Mutating a minibinder against a RimI-like acetylase

The target was the ribosomal protein S18 acetylase RimI-like enzyme from Actinomycetes.

Target sequence: MTLLIRDGAPDDAEALTALLRRSRSVAMPWLASPHDEAATRWWMAHVVLAGQRVRVALDGGRVVGFAAVDGDWLAQLYVDPDHQGAGVGRALLDDAVRARPEGLSLRVFQRNIRARHFYEAAGFTLVDEDDGSRNEEREADCTYTWSPP

Starting binder: DALEEAREFYREFEKFMKRFMERNPLDPEKRRRFRKYYRRFEREFDRFLREYEDGLGDPEELFENFLRRMERLMRRMFKELGFFRNPAF

All structures and outcomes here were predicted by computer, and none was measured in an assay.

Step 1 changed the binder from R to D at position 19 and F to N at position 89. R19, in helix 1, had a salt bridge to target D36, and the terminal F89 lay against target L77, V79, G89, A115 and F118. The pair strengthened predicted binding and became the reference. D19 kept no steady contact, while N89 hydrogen-bonded to target S23, N112 and the L77 backbone. The amide may suit these polar partners, though neither mutation was tested alone.

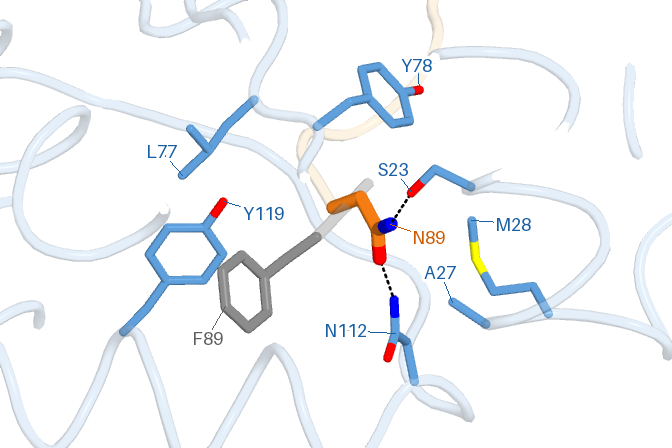
F to N at position 89 near target S23, L77 and N112, with the old side chain gray, the new one orange and target residues blue. Each close-up shows one of several predicted models, with close polar atoms joined by dashes; the text goes by what most predictions agree on, which may be fewer bonds.

Step 2 was P to R at position 87, in the binder's tail, where proline touched target R107, V108 and F109. Introduced into the reference, it improved predicted affinity and was carried forward. R87 formed salt bridges with target E137 and D141 and a backbone hydrogen bond with A75. Those acids probably outweighed repulsion from nearby target R24 and R107.

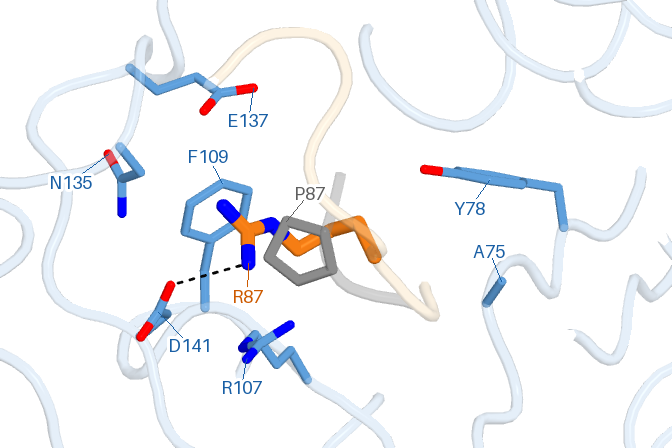
P to R at position 87, with target A75, F109, E137 and D141.

Step 3 combined F to I at position 20, which touched target H35 and A39, with R to Y at position 87, the partner of target E137 and D141. The pair was predicted to be very detrimental. I20 only grazed H35, and Y87 hydrogen-bonded to target N135 and D141 without salt bridges. Either loss could have been responsible.

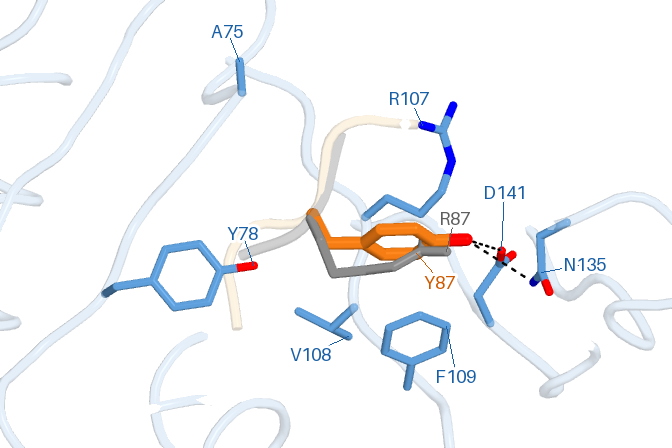
R to Y at position 87, with target F109, N135 and D141.

Step 4 made E to M at position 12, which lay against target W42, and R to I at position 23, which paired with target D36. With both in the binder, modelled affinity fell sharply. M12 still met W42, while I23 touched target P34 and H35. The lost salt bridge was a plausible but unisolated cause.

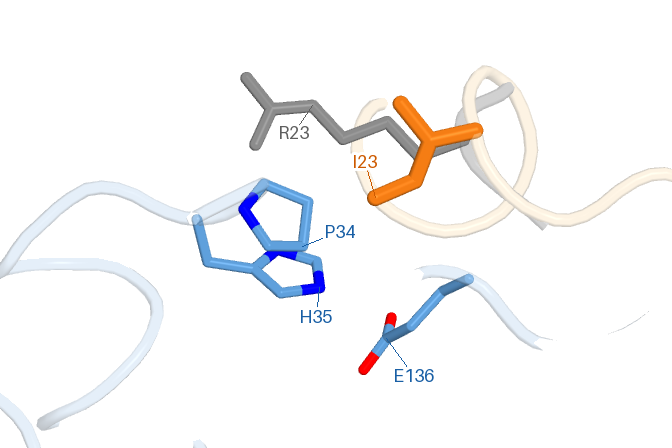
R to I at position 23 near target P34 and H35, with the old binder laid onto the new pose.

Step 5 made F to L at position 83, beside target E136, and N to Q at position 89, which bonded to target S23, L77 and N112. Together they greatly weakened predicted binding. L83 still touched E136, and Q89 kept S23 and L77 but lost N112. The longer amide may have fitted poorly, though L83 could also have contributed.

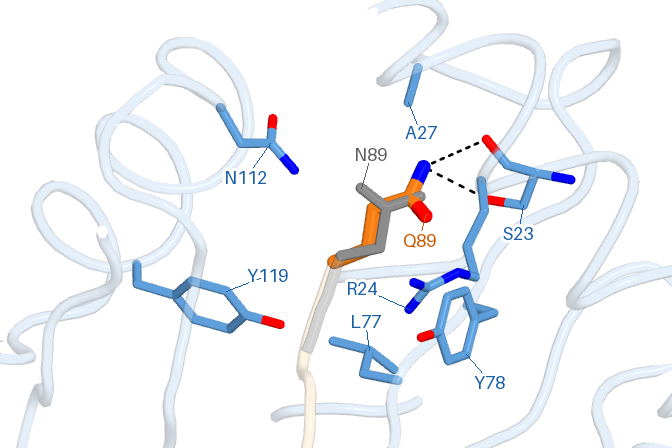
N to Q at position 89, with target S23, L77 and N112.

Step 6 was E to R at position 71 in helix 3, where glutamate hydrogen-bonded to target H46 and touched A50. Predicted affinity was roughly conserved, and the reference stayed. R71 made the same contacts, suggesting that the sign of the charge mattered little.

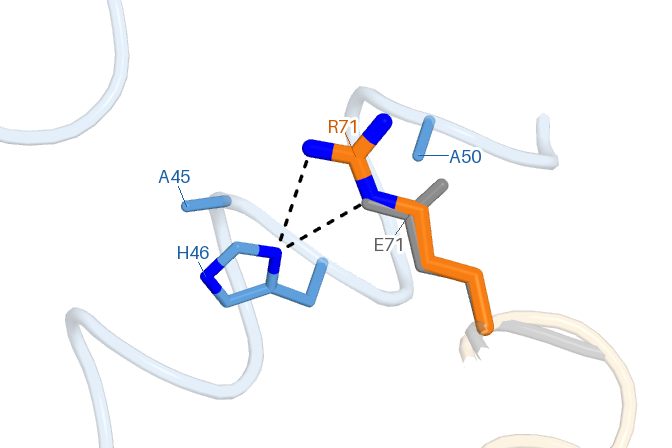
E to R at position 71, with target H46 and A50.

Step 7 made F to H at position 84 and R to D at position 87. Binder F84 rested against target H35 and W43, with a backbone hydrogen bond to E136, and R87 paired with target E137 and D141. The combination was predicted to be severely detrimental. The pose shifted, H84 moved to target R107, and the salt bridges at 87 vanished. Losing the phenyl ring and placing an acid near acids could both have hurt.

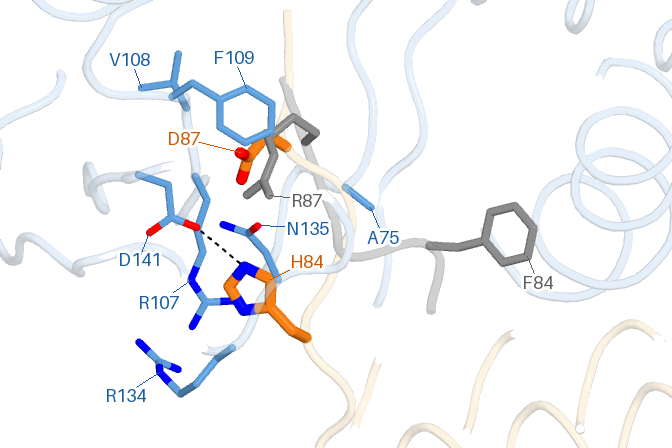
R to D at position 87 and F to H at position 84, with target R107, F109 and D141.

Step 8 paired F to A at position 20, which touched target H35 and A39, with E to Y at position 71, which bonded to target H46. Computed affinity dropped steeply. A20 hardly reached H35, and Y71 lay against H46 and A50 without the hydrogen bond. The two effects could not be separated.

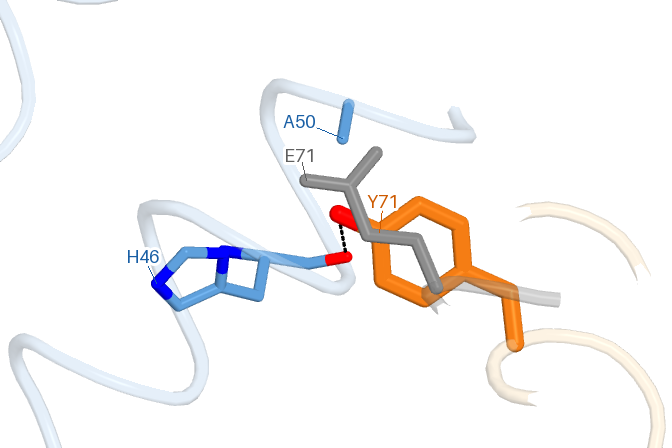
E to Y at position 71, with target H46 and A50.

Step 9, E to H at position 71, again replaced the binder's contact with target H46 and A50. It left predicted binding about as it was, and the reference was unchanged. H71 kept the hydrogen bond to H46, which apparently accepted quite different polar partners.

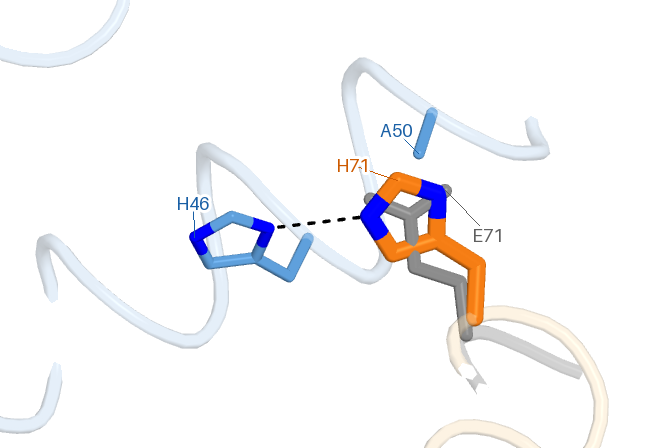
E to H at position 71, with target H46 and A50.

Step 10 was E to M at position 71, the same site by target H46 and A50. Predicted affinity was badly compromised. M71 only brushed target H46, V47 and A50, and binder F9 and E12 lost target W42. Since E, R and H all bonded to H46 and fared alike, that bond probably helped seat the helices.

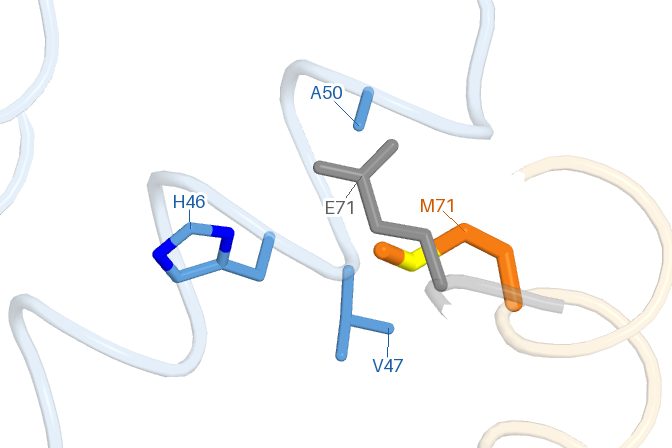
E to M at position 71, with target H46, V47 and A50.

Step 11 made F to N at position 13, which lay against target W42, and F to W at position 20, against target H35 and A39. The pair was predicted to be highly detrimental. N13 still touched W42, and W20 kept H35 but not A39. A small polar residue may have covered W42 poorly, or the larger ring may not have fitted.

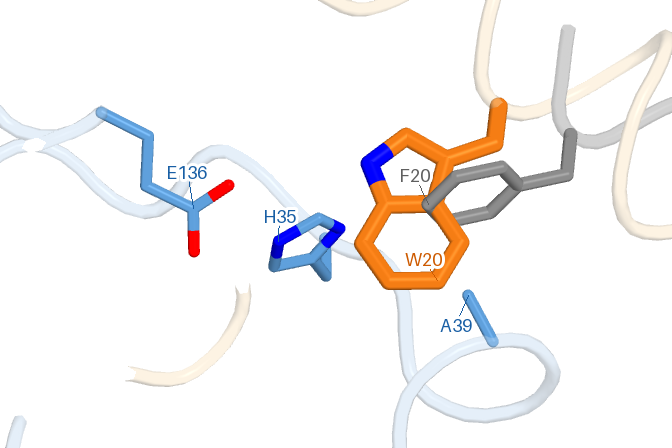
F to W at position 20, with target H35 and A39.

Step 12 made F to M at position 78, which met target W43 and V47, and N to Y at position 86, which touched target A75. With these in place, modelled affinity fell heavily. M78 lost W43, while Y86 gained target W73 and a hydrogen bond to D70. The additions evidently did not offset losses that included binder R23's salt bridge.

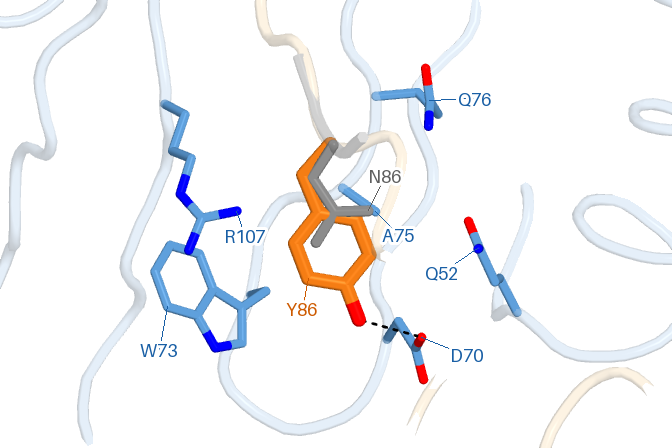
N to Y at position 86, with target D70, W73 and A75.

Step 13 combined G to D at position 82, which just skimmed target E136, with N to Y at position 86, beside target A75. This greatly weakened predicted binding. D82 had no lasting contact, and Y86 again reached target D70 and W73. Tyrosine was common to both setbacks, but losing a flexible glycine could also have strained the tail.

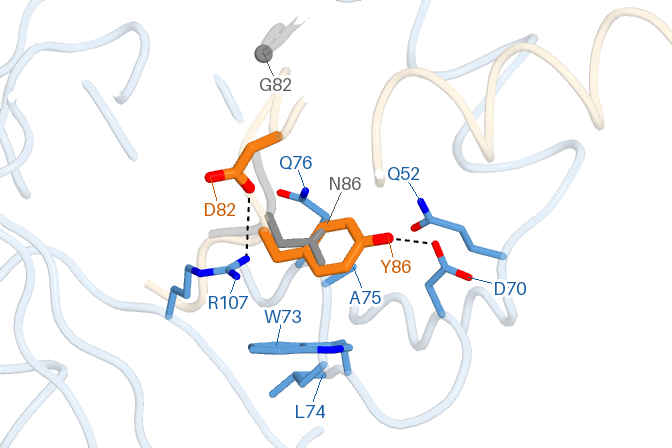
N to Y at position 86 and G to D at position 82, with target D70, W73 and A75.

Step 14 made E to I at position 12, next to target W42, and F to L at position 84, against target H35 and W43. The resulting predicted affinity was far lower. I12 kept W42, but the pose shifted and L84 met target W73 instead. Leucine may have been unable to fill the ring's place, although I12 was not ruled out.

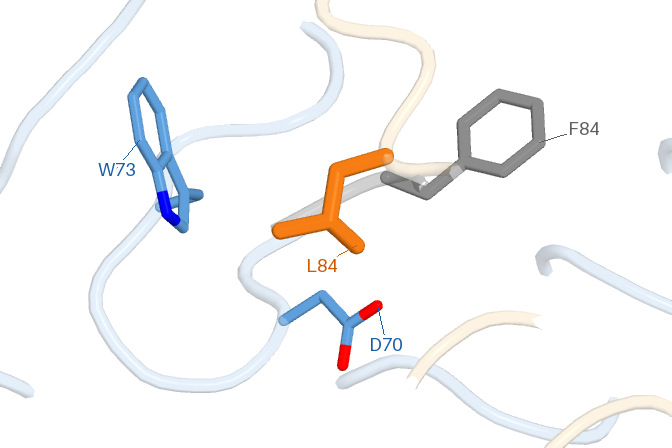
F to L at position 84 near target D70 and W73, with the old binder laid onto the new pose.

Step 15 was F to H at position 84 alone, replacing the ring against target H35 and W43. It was predicted to be strongly detrimental. H84 hydrogen-bonded to target R107 instead, and binder F16 and F20 lost target A39. This one mutation was enough for a large loss, suggesting that the site needed a hydrophobic ring.

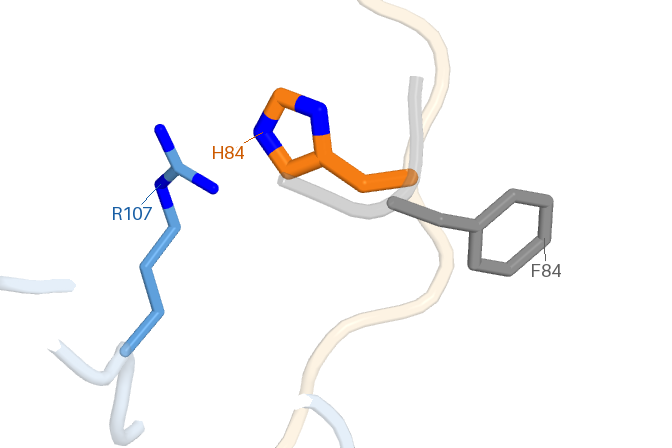
F to H at position 84 near target R107, with the old binder laid onto the new pose.

Step 16 was N to K at position 89, where asparagine bonded to target S23, N112 and the L77 backbone. With lysine in the binder, computed affinity fell sharply. K89 kept L77 and gained a backbone hydrogen bond to target Y119, but lost S23 and N112. As with glutamine, a longer side chain seemed unable to reproduce asparagine's bonds.

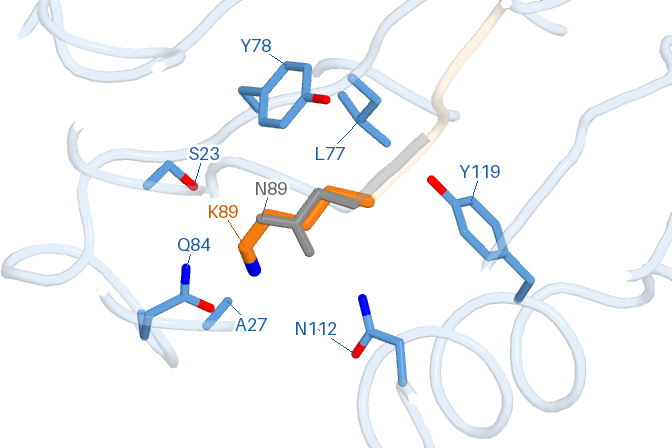
N to K at position 89, with target S23, L77, N112 and Y119.

Step 17 was A to I at position 88, where alanine touched target L106 and Y119 and bonded backbone to backbone with R107. It weakened predicted binding. I88 retained only L106, and binder R87 lost its salt bridge to target E137. The branched side chain probably crowded the tail out of position.

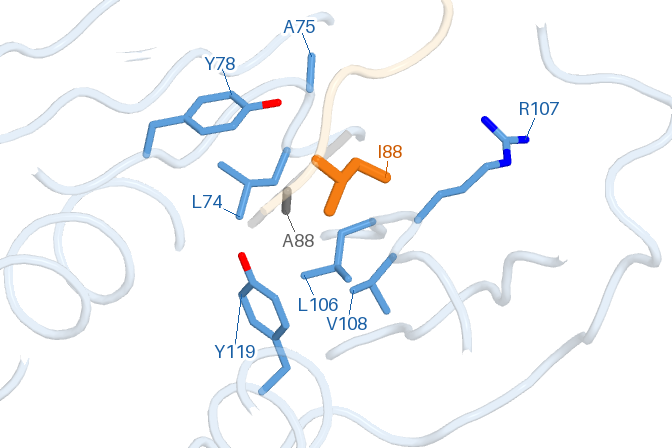
A to I at position 88, with target L106, R107 and Y119.

Step 18 was F to G at position 84, removing the side chain that met target H35 and W43. Predicted affinity was severely compromised. G84 made only glancing contact with target Q52 and A75, and binder F20 lost target H35 and A39. As with histidine and leucine, helix 1's contacts changed too, suggesting that F84 also supported its placement.

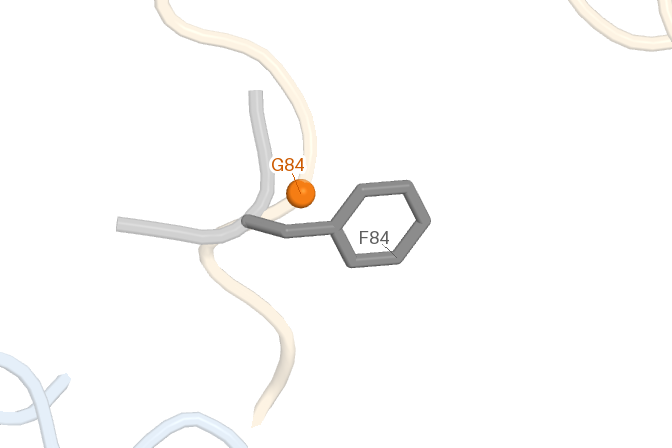
F to G at position 84, with the old binder laid onto the new pose and no target residue close enough to draw.

The best design was the reference from step 2, carrying R to D at position 19, P to R at position 87 and F to N at position 89. Its predicted binding was far better than the start's, with a confidently modelled interface.

Final binder: DALEEAREFYREFEKFMKDFMERNPLDPEKRRRFRKYYRRFEREFDRFLREYEDGLGDPEELFENFLRRMERLMRRMFKELGFFRNRAN

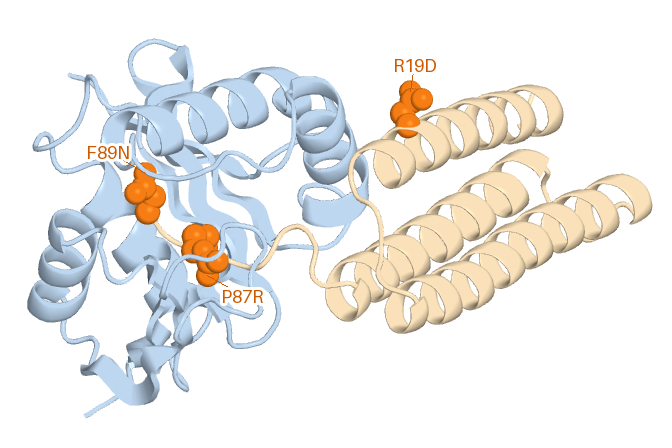
The final complex, with the target pale blue, the binder pale orange and side chains that differ from the start as orange spheres.

The predictions favored a closely fitted binder tail: phenylalanine at 84 against target H35 and W43, arginine at 87 for target E137 and D141, a small alanine at 88 by target L106 and Y119, and asparagine at 89 for target S23 and N112. In helix 3, they favored a side chain at 71 that hydrogen-bonded to target H46, whether E, R or H.

On weaker evidence from paired mutations, they favored keeping binder F13, F20 and F78 against target W42, H35 and W43 respectively, and binder R23 opposite target D36. They argued against histidine or glycine at 84, methionine at 71, bulk at 88, lysine at 89 and, less certainly, tyrosine at 86. New contacts elsewhere were not predicted to make up for disturbing these positions.